# Substitutions in a minibinder directed at a Daphnia phosphatase

A tryptophan, set in a strand, is the only aromatic residue of the site examined here, which combines strand and loop residues with a largely nonpolar helical surface. The target is dual specificity protein phosphatase 23-like isoform X2 from Daphnia carinata, possibly a single domain of it.

Target sequence: MCSTTPKNFSWLEDGKIAALAFPDKREDLEFLANHGIRYLVTLTKELKPNTEEVPALIVVNICVDDYCTFTMEQVQQFIGICEKALEENQGVAVHCRAGIGRTGTLLACYLCLLVLTPQPVGTCLNS

Starting binder, 80 residues: QSSFALALRMLEAMSPDQQARARDLIIRFAKFLIRQGEYEEVERVAEERLAQVPESRRELKRVLSEVLQEVRKEIRRVLQ

Folding the sequences together gives this model.
Amino acid sequence: MCSTTPKNFSWLEDGKIAALAFPDKREDLEFLANHGIRYLVTLTKELKPNTEEVPALIVVNICVDDYCTFTMEQVQQFIGICEKALEENQGVAVHCRAGIGRTGTLLACYLCLLVLTPQPVGTCLNS
Amino acid sequence: QSSFALALRMLEAMSPDQQARARDLIIRFAKFLIRQGEYEEVERVAEERLAQVPESRRELKRVLSEVLQEVRKEIRRVLQ
């Protein structure tokens, strides 16, 4: 039962928000659950993780087309997931295919909205 | 088109007070991208955006200068 780090896994906020490539193996999903992640946000419509064997994970799909930016509604949906996770003292992981493109775009939008809306989002990102 | 370019474009649209508050978040995001291997794109975008800042936008220029400084520091750390 090795705790191999999933592909391109990294924390944006330690213990709170992480990004990774598509977690296509049960071991990847178990790693997420074992590192405090409750919510797995999937940004792809073509790649859906099979979490039947890791019921501790809750999958939320915020599907975005290739080459498209996220809508404000989608970014606010992500913020809402982060707020819920924070209240439960749980983490969030976000993935797309490689964990770089669409994932990075969502995180950029998330960070900038935190600055533009001074209401706390539960301070998922401490400085 | 990159996620970092988007982040800096949004920073440029902020007020000076918002830009000051965003500084540490932008730096953290840049470091996150660098650790994922996107260091060339992050540095290029930071340099490009800083070069285009008019002198009258003092706070933006200060923040982008600091971002670029931290970007270069992190890249050296990662490539060491």
């Amino acid at each position: 039962m090795c705790s191999t780090t999933p592909k391109n896994f990294s924390w944006l906020e330690d213990g709170k928000i992480a990004a990774l490539a598509f977690p296509d193996k049960r071991e990847d999903l178990e790693f997420l659950a074992n590192h405090g992640i409750r919510y797995l946000v999937t940004l792809t419509k073509e790649l859906k993780p099979n979490t039947e064997e890791v019921p501790a994970l809750i999958v939320v799909n915020i599907c975005v087309d290739d080459y498209c930016t996220f809508t404000m509604e989608q970014v606010q949906q992500f913020i809402g997931i982060c707020e819920k996770a924070l209240e439960e003292n749980q983490g969030v992981a976000v993935h797309c295919r490689a964990g770089i493109g669409r994932t990075g775009t969502l995180l950029a939008c998330y960070l900038c909205l935190l600055v533009l809306t001074p209401q706390p989002v539960g301070t998922c990102l401490n400085s | 088109q990159s996620s970092f370019a988007l982040a800096l474009r949004m920073l440029e649209a902020m007020s000076p007070d918002q830009q000051a508050r965003a500084r540490d978040l932008i730096i953290r995001f840049a470091k996150f991208l660098i650790r994922q291997g996107e260091y060339e794109e992050v540095e290029r975008v930071a340099e490009e955006r800083l070069a285009q800042v008019p002198e009258s936008r003092r706070e933006l220029k200060r923040v982008l200068s600091e971002v670029l400084q931290e970007v270069r520091k992190e890249i050296r750390r990662v490539l060491q």

All structures and outcomes come from computation, and none from experiment. Each mutant is built on and compared with the baseline, the best design so far. The first baseline is the starting binder, which cannot be placed reliably on the target.

## 1. A22V and D24R

Here A22V and D24R are examined, and predicted binding is diminished. In binder helix 2, they introduce a branched side chain and reverse a charge. Neither design docks convincingly, so contacts cannot explain the decline.

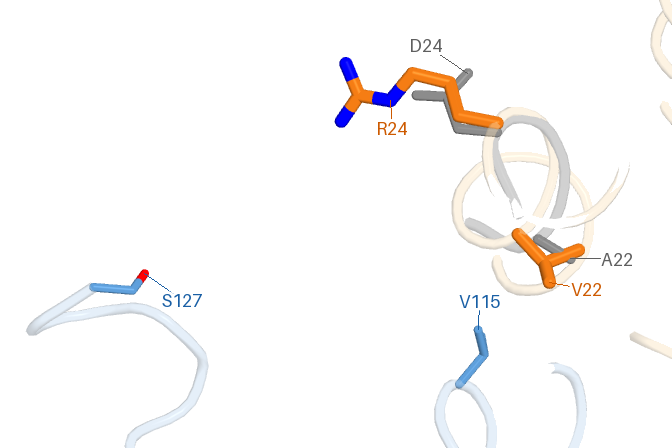
A22V and D24R near target V115 and S127, with old side chains in gray, new ones in orange and target residues in blue. The close-ups each come from a single predicted structure, whose polar contacts are dashed; the text goes by what most predictions agree on, which may be fewer bonds.

## 2. M14V and Q18W

Versus the baseline, the M14V and Q18W mutant is predicted to bind worse. A binder loop methionine is shortened, and a polar residue in helix 2 becomes a bulky aromatic. The placement remains uncertain, and the two effects cannot be separated.

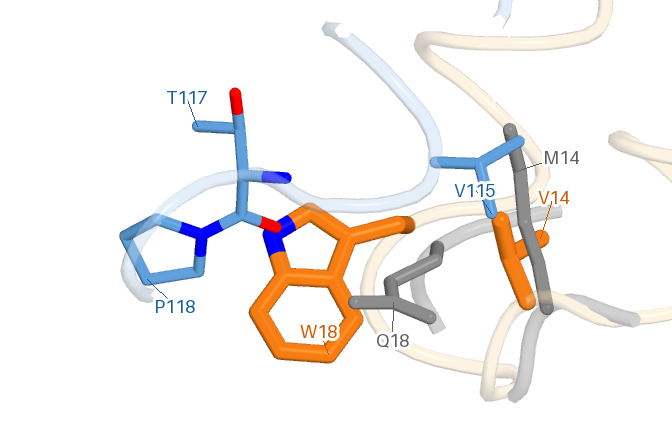
M14V and Q18W near target V115, T117 and P118, with the old binder laid onto the new pose.

## 3. S3L and F29L

The S3L and F29L mutant is expected to bind less tightly than the baseline. Binder helix 1 gains a hydrophobic side chain while helix 2 loses an aromatic ring. No dependable contacts are available to show which matters.

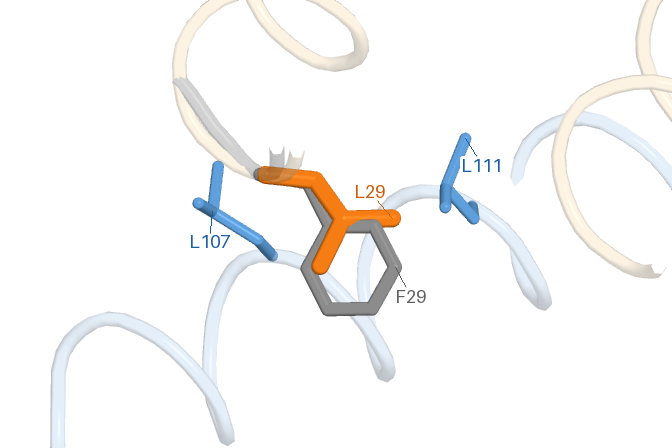
F29L near target L107 and L111, with the old binder superimposed on the new pose.

## 4. P54S

As for P54S, the binder ends up with about the same predicted binding. Serine should loosen this binder loop, but no defined interface emerges and the substitution is not kept.

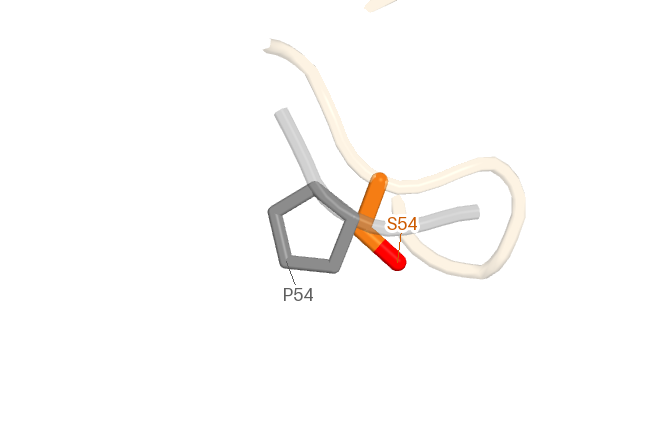
P54S, with no target residue close enough to be drawn.

## 5. K73E

For the K73E mutant, predicted binding persists essentially unchanged. Reversing this charge in binder helix 4 leaves the placement unresolved, and the starting design remains the baseline.

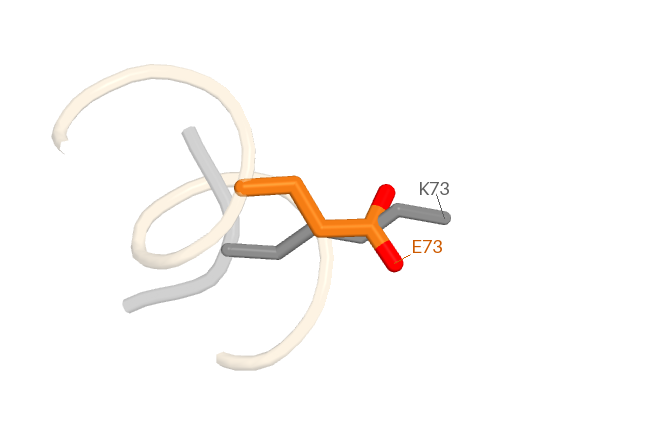
K73E, with no target residue within drawing range.

## 6. A22R and E38A

The calculation estimates that A22R with E38A diminishes binding. Binder helix 2 gains a long cationic side chain and helix 3 loses a carboxylate. Both substitutions at position 22 have now fared worse, though neither was made alone or yields interpretable contacts.

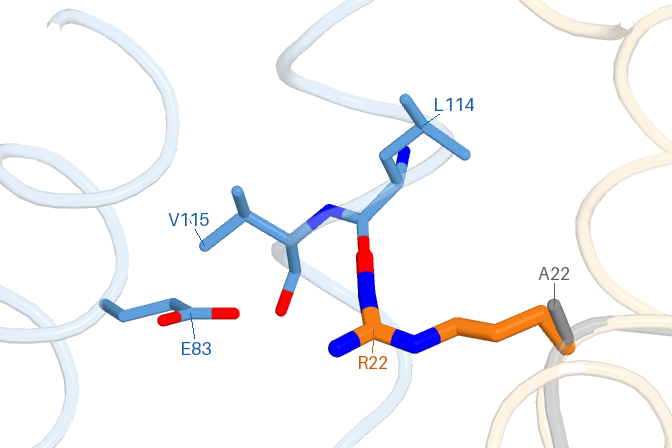
A22R near target E83, L114 and V115, with the old binder laid onto the new pose.

## 7. R21I and F29N

Here R21I and F29N are examined together, and they reduce predicted binding. Within binder helix 2, a charged position becomes nonpolar and an aromatic one becomes polar. There is again no trustworthy pose from which to read a cause.

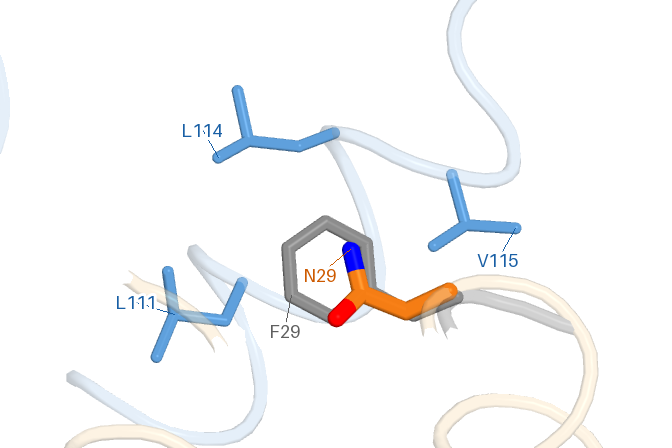
F29N near target L111, L114 and V115, with the old binder superimposed on the new pose.

## 8. S3T and R28E

Relative to the baseline, S3T with R28E gives weaker computed binding. The first adds a methyl group in binder helix 1, and the second reverses a charge in helix 2. With docking still uncertain, the loss is unexplained.

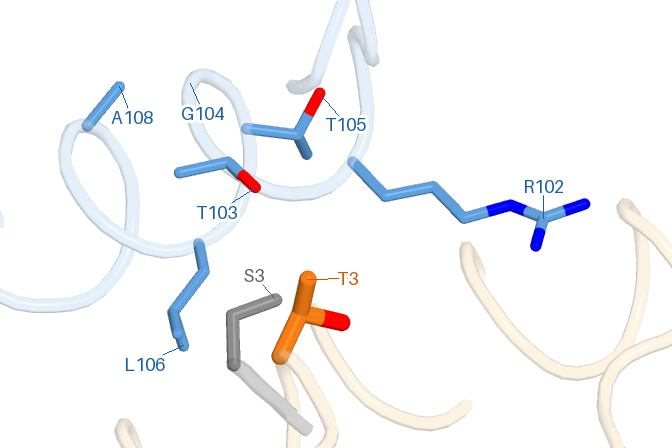
S3T near target R102, T103, G104, T105, L106 and A108.

## 9. F29A

The F29A mutant is expected to bind less tightly than the baseline. No reliable contacts emerge, but this substitution isolates binder position 29. Leucine, asparagine and alanine have all accompanied declines there, suggesting that the large ring matters to either the fold or the interface.

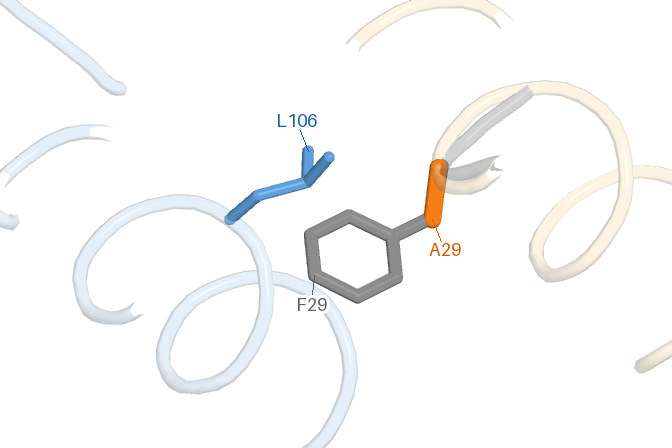
F29A near target L106, with the old binder laid onto the new pose.

## 10. A7Y and Q36M

With A7Y and Q36M, the binder ends up binding better in the prediction, and a defined pose appears. Y7 in binder helix 1 rests against target L111 and C112, while M36 in helix 2 meets target N8 and S10.

Tyrosine offers the nonpolar target helix far more surface than alanine, and methionine can adapt to the junction of loop and strand. Contacts at two separate points plausibly fix the orientation, although neither substitution can be credited alone. This mutant becomes the baseline.

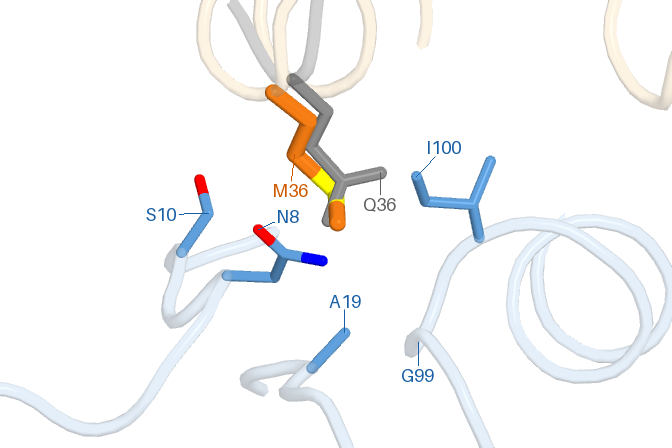
Q36M near target N8, S10, A19, G99 and I100.

## 11. Q18R

For the Q18R mutant, predicted binding deteriorates. Q18 in binder helix 2 lies against target V115, whereas with arginine the whole placement becomes uncertain again. This nonpolar edge may accommodate larger side chains poorly, which would also fit the mutant containing Q18W. Glutamine is retained.

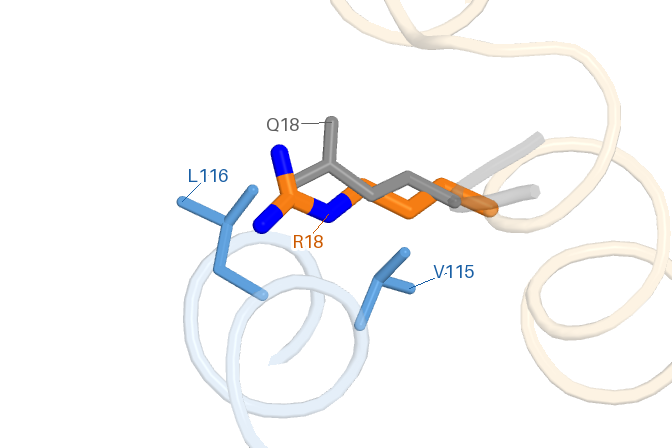
Q18R near target V115 and L116.

## 12. F32W

The calculation estimates that F32W boosts binding greatly. F32 in binder helix 2 contacts target S10, W11, L12, A19 and L107. Tryptophan keeps L12, A19 and L107, exchanges W11 for G104, and forms a hydrogen bond with S10. Binder F29 also gains contact with target G104 and L107.

An indole combines a broad nonpolar face with a hydrogen-bond donor, which seems to suit a hydrophobic pocket bordered by serine. The closer seating of F29 may contribute too. W32 joins the baseline.

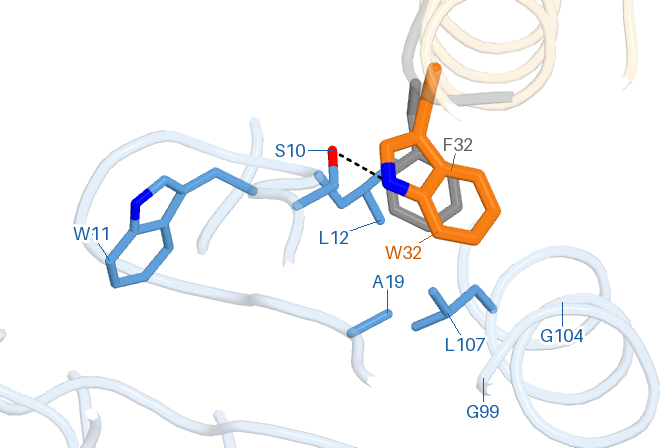
F32W among target S10, W11, L12, A19, G99, G104 and L107.

## 13. L6F and R28Y

Here L6F and R28Y are examined, and predicted binding is sharply diminished. In binder helix 1, L6 only grazes target T105 and C109, while F6 presses against A108 and C109. In helix 2, R28 forms a salt bridge with target E13, whereas Y28 leans on L12 and hydrogen-bonds to its backbone.

Elsewhere, binder M10 loses target A108, F29 loses L107 and W32 loses G104. The added rings may therefore gain local contacts by unseating the central ones, though the responsible substitution is not identified. Neither is kept.

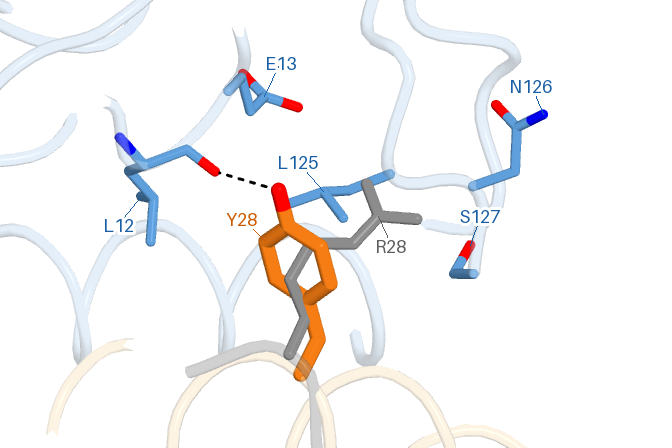
R28Y near target L12, E13, L125, N126 and S127.

## 14. Y7M and L25P

Versus the baseline, the Y7M and L25P mutant is predicted to bind better. Binder M7 covers target A108, L111 and C112, just as tyrosine did. P25 in helix 2, like leucine before it, only brushes target L111 and V115, and binder Q18 loses V115.

These contacts do not explain the gain. Flexible methionine may fit the nonpolar surface more comfortably, or proline, which usually disrupts helices, may adjust the course of helix 2. Both enter the baseline.

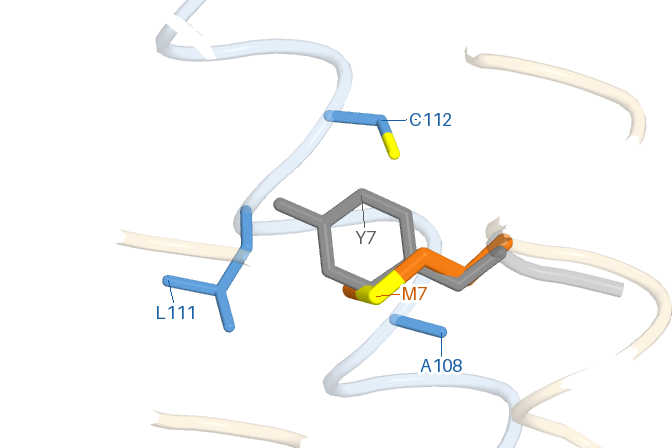
Y7M near target A108, L111 and C112.

## 15. W32F and E38Q

The W32F and E38Q mutant is expected to bind about as well as the baseline. Binder F32 gives up the hydrogen bond to target S10 and the contact with G104, but lies against S10, W11, L12, A19 and L107. In helix 3, Q38 touches target I100 more lightly than glutamate did. Binder M36 shifts from target N8 to S10, and the R28 salt bridge to target E13 disappears.

Given the earlier large gain from F32W, the advantage of tryptophan apparently depends on the surrounding sequence, or E38Q offsets its loss. The baseline is unchanged.

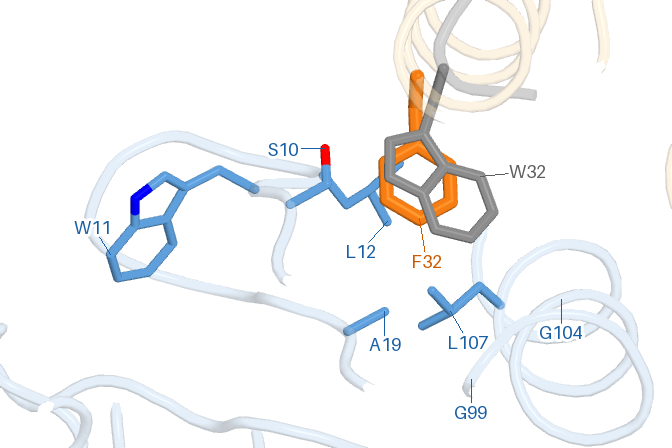
W32F among target S10, W11, L12, A19, G99, G104 and L107.

## 16. M36Q and E38Q

As for M36Q with E38Q, predicted binding ends up about where it was. Binder M36 contacts target N8 and I100, whereas glutamine merely skims S10, G99 and I100. Q38 again loosens its contact with I100, binder W32 loses target G104, and binder R28 loses its salt bridge to target E13.

This end of the interface seems tolerant, and the salt bridge appears dispensable. Neither substitution is carried forward.

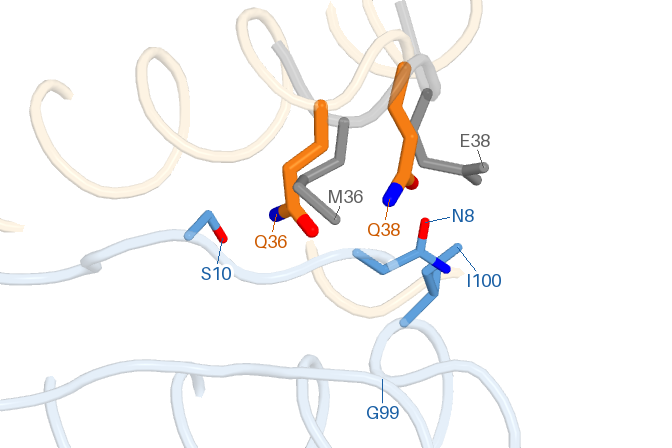
M36Q and E38Q near target N8, S10, G99 and I100.

## 17. Q52R and P54S

For the Q52R and P54S mutant, predicted binding stays much the same. These positions, in binder helix 3 and the following loop, make no persistent target contact before or after, which probably explains the indifference. The baseline stands.

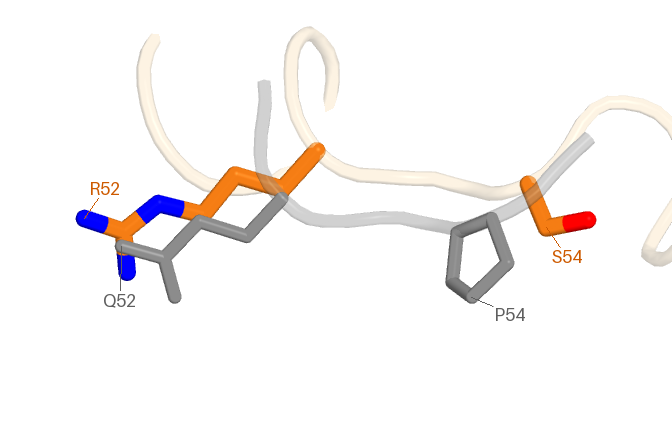
Q52R and P54S, with no target residue close enough to be drawn.

## 18. P25R

The calculation estimates that P25R does not appreciably change binding. Where binder P25 only brushes target L111 and V115, arginine lies against both, presumably through its aliphatic stem, and binder Q18 regains V115. The added contact brings no evident benefit, and proline does not appear uniquely required. P25 is retained.

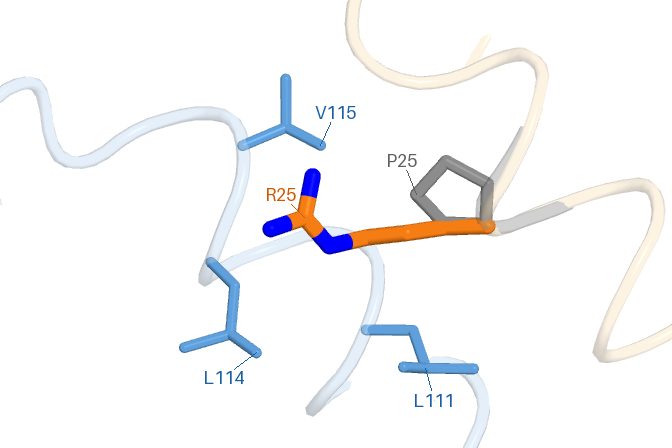
P25R near target L111, L114 and V115.

## The final design and the preferences of the target

The best design is mutant 14, which differs from the start by A7M, L25P, F32W and Q36M. It has a well-defined modelled interface and far better predicted binding.

Final sequence: QSSFALMLRMLEAMSPDQQARARDPIIRFAKWLIRMGEYEEVERVAEERLAQVPESRRELKRVLSEVLQEVRKEIRRVLQ

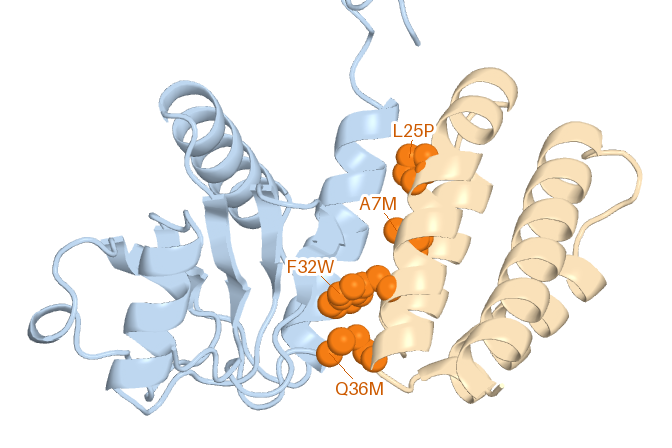
The final complex, with the target in pale blue, the binder in pale orange and side chains that differ from the start as orange spheres.

The predictions favor two aromatic residues at the center of binder helix 2. W32 occupies the pocket formed by target L12, A19, G104 and L107 and hydrogen-bonds to S10, although phenylalanine serves comparably in a later background with E38Q. F29 spans target G104, L107, A108 and L111, and every smaller replacement tried belongs to a mutant with weaker predicted binding.

Flexible nonpolar side chains appear to suit the target helix, where binder M7, M10 and M14 together cover A108, L111, C112, V115 and L116. Around them, binder S3 meets target G104, A22 meets V115, Q18 meets L116, and R21 hydrogen-bonds to the V115 backbone. Binder M36 and E38 reach target I100 and R28 pairs with target E13, but these peripheral contacts seem less critical.

The predictions argue against shrinking F29, placing arginine at position 18, or adding aromatic rings at positions 6 and 28 together. Extra contact at the rim is not itself rewarded, and the favored designs keep the central nonpolar side chains seated on the target.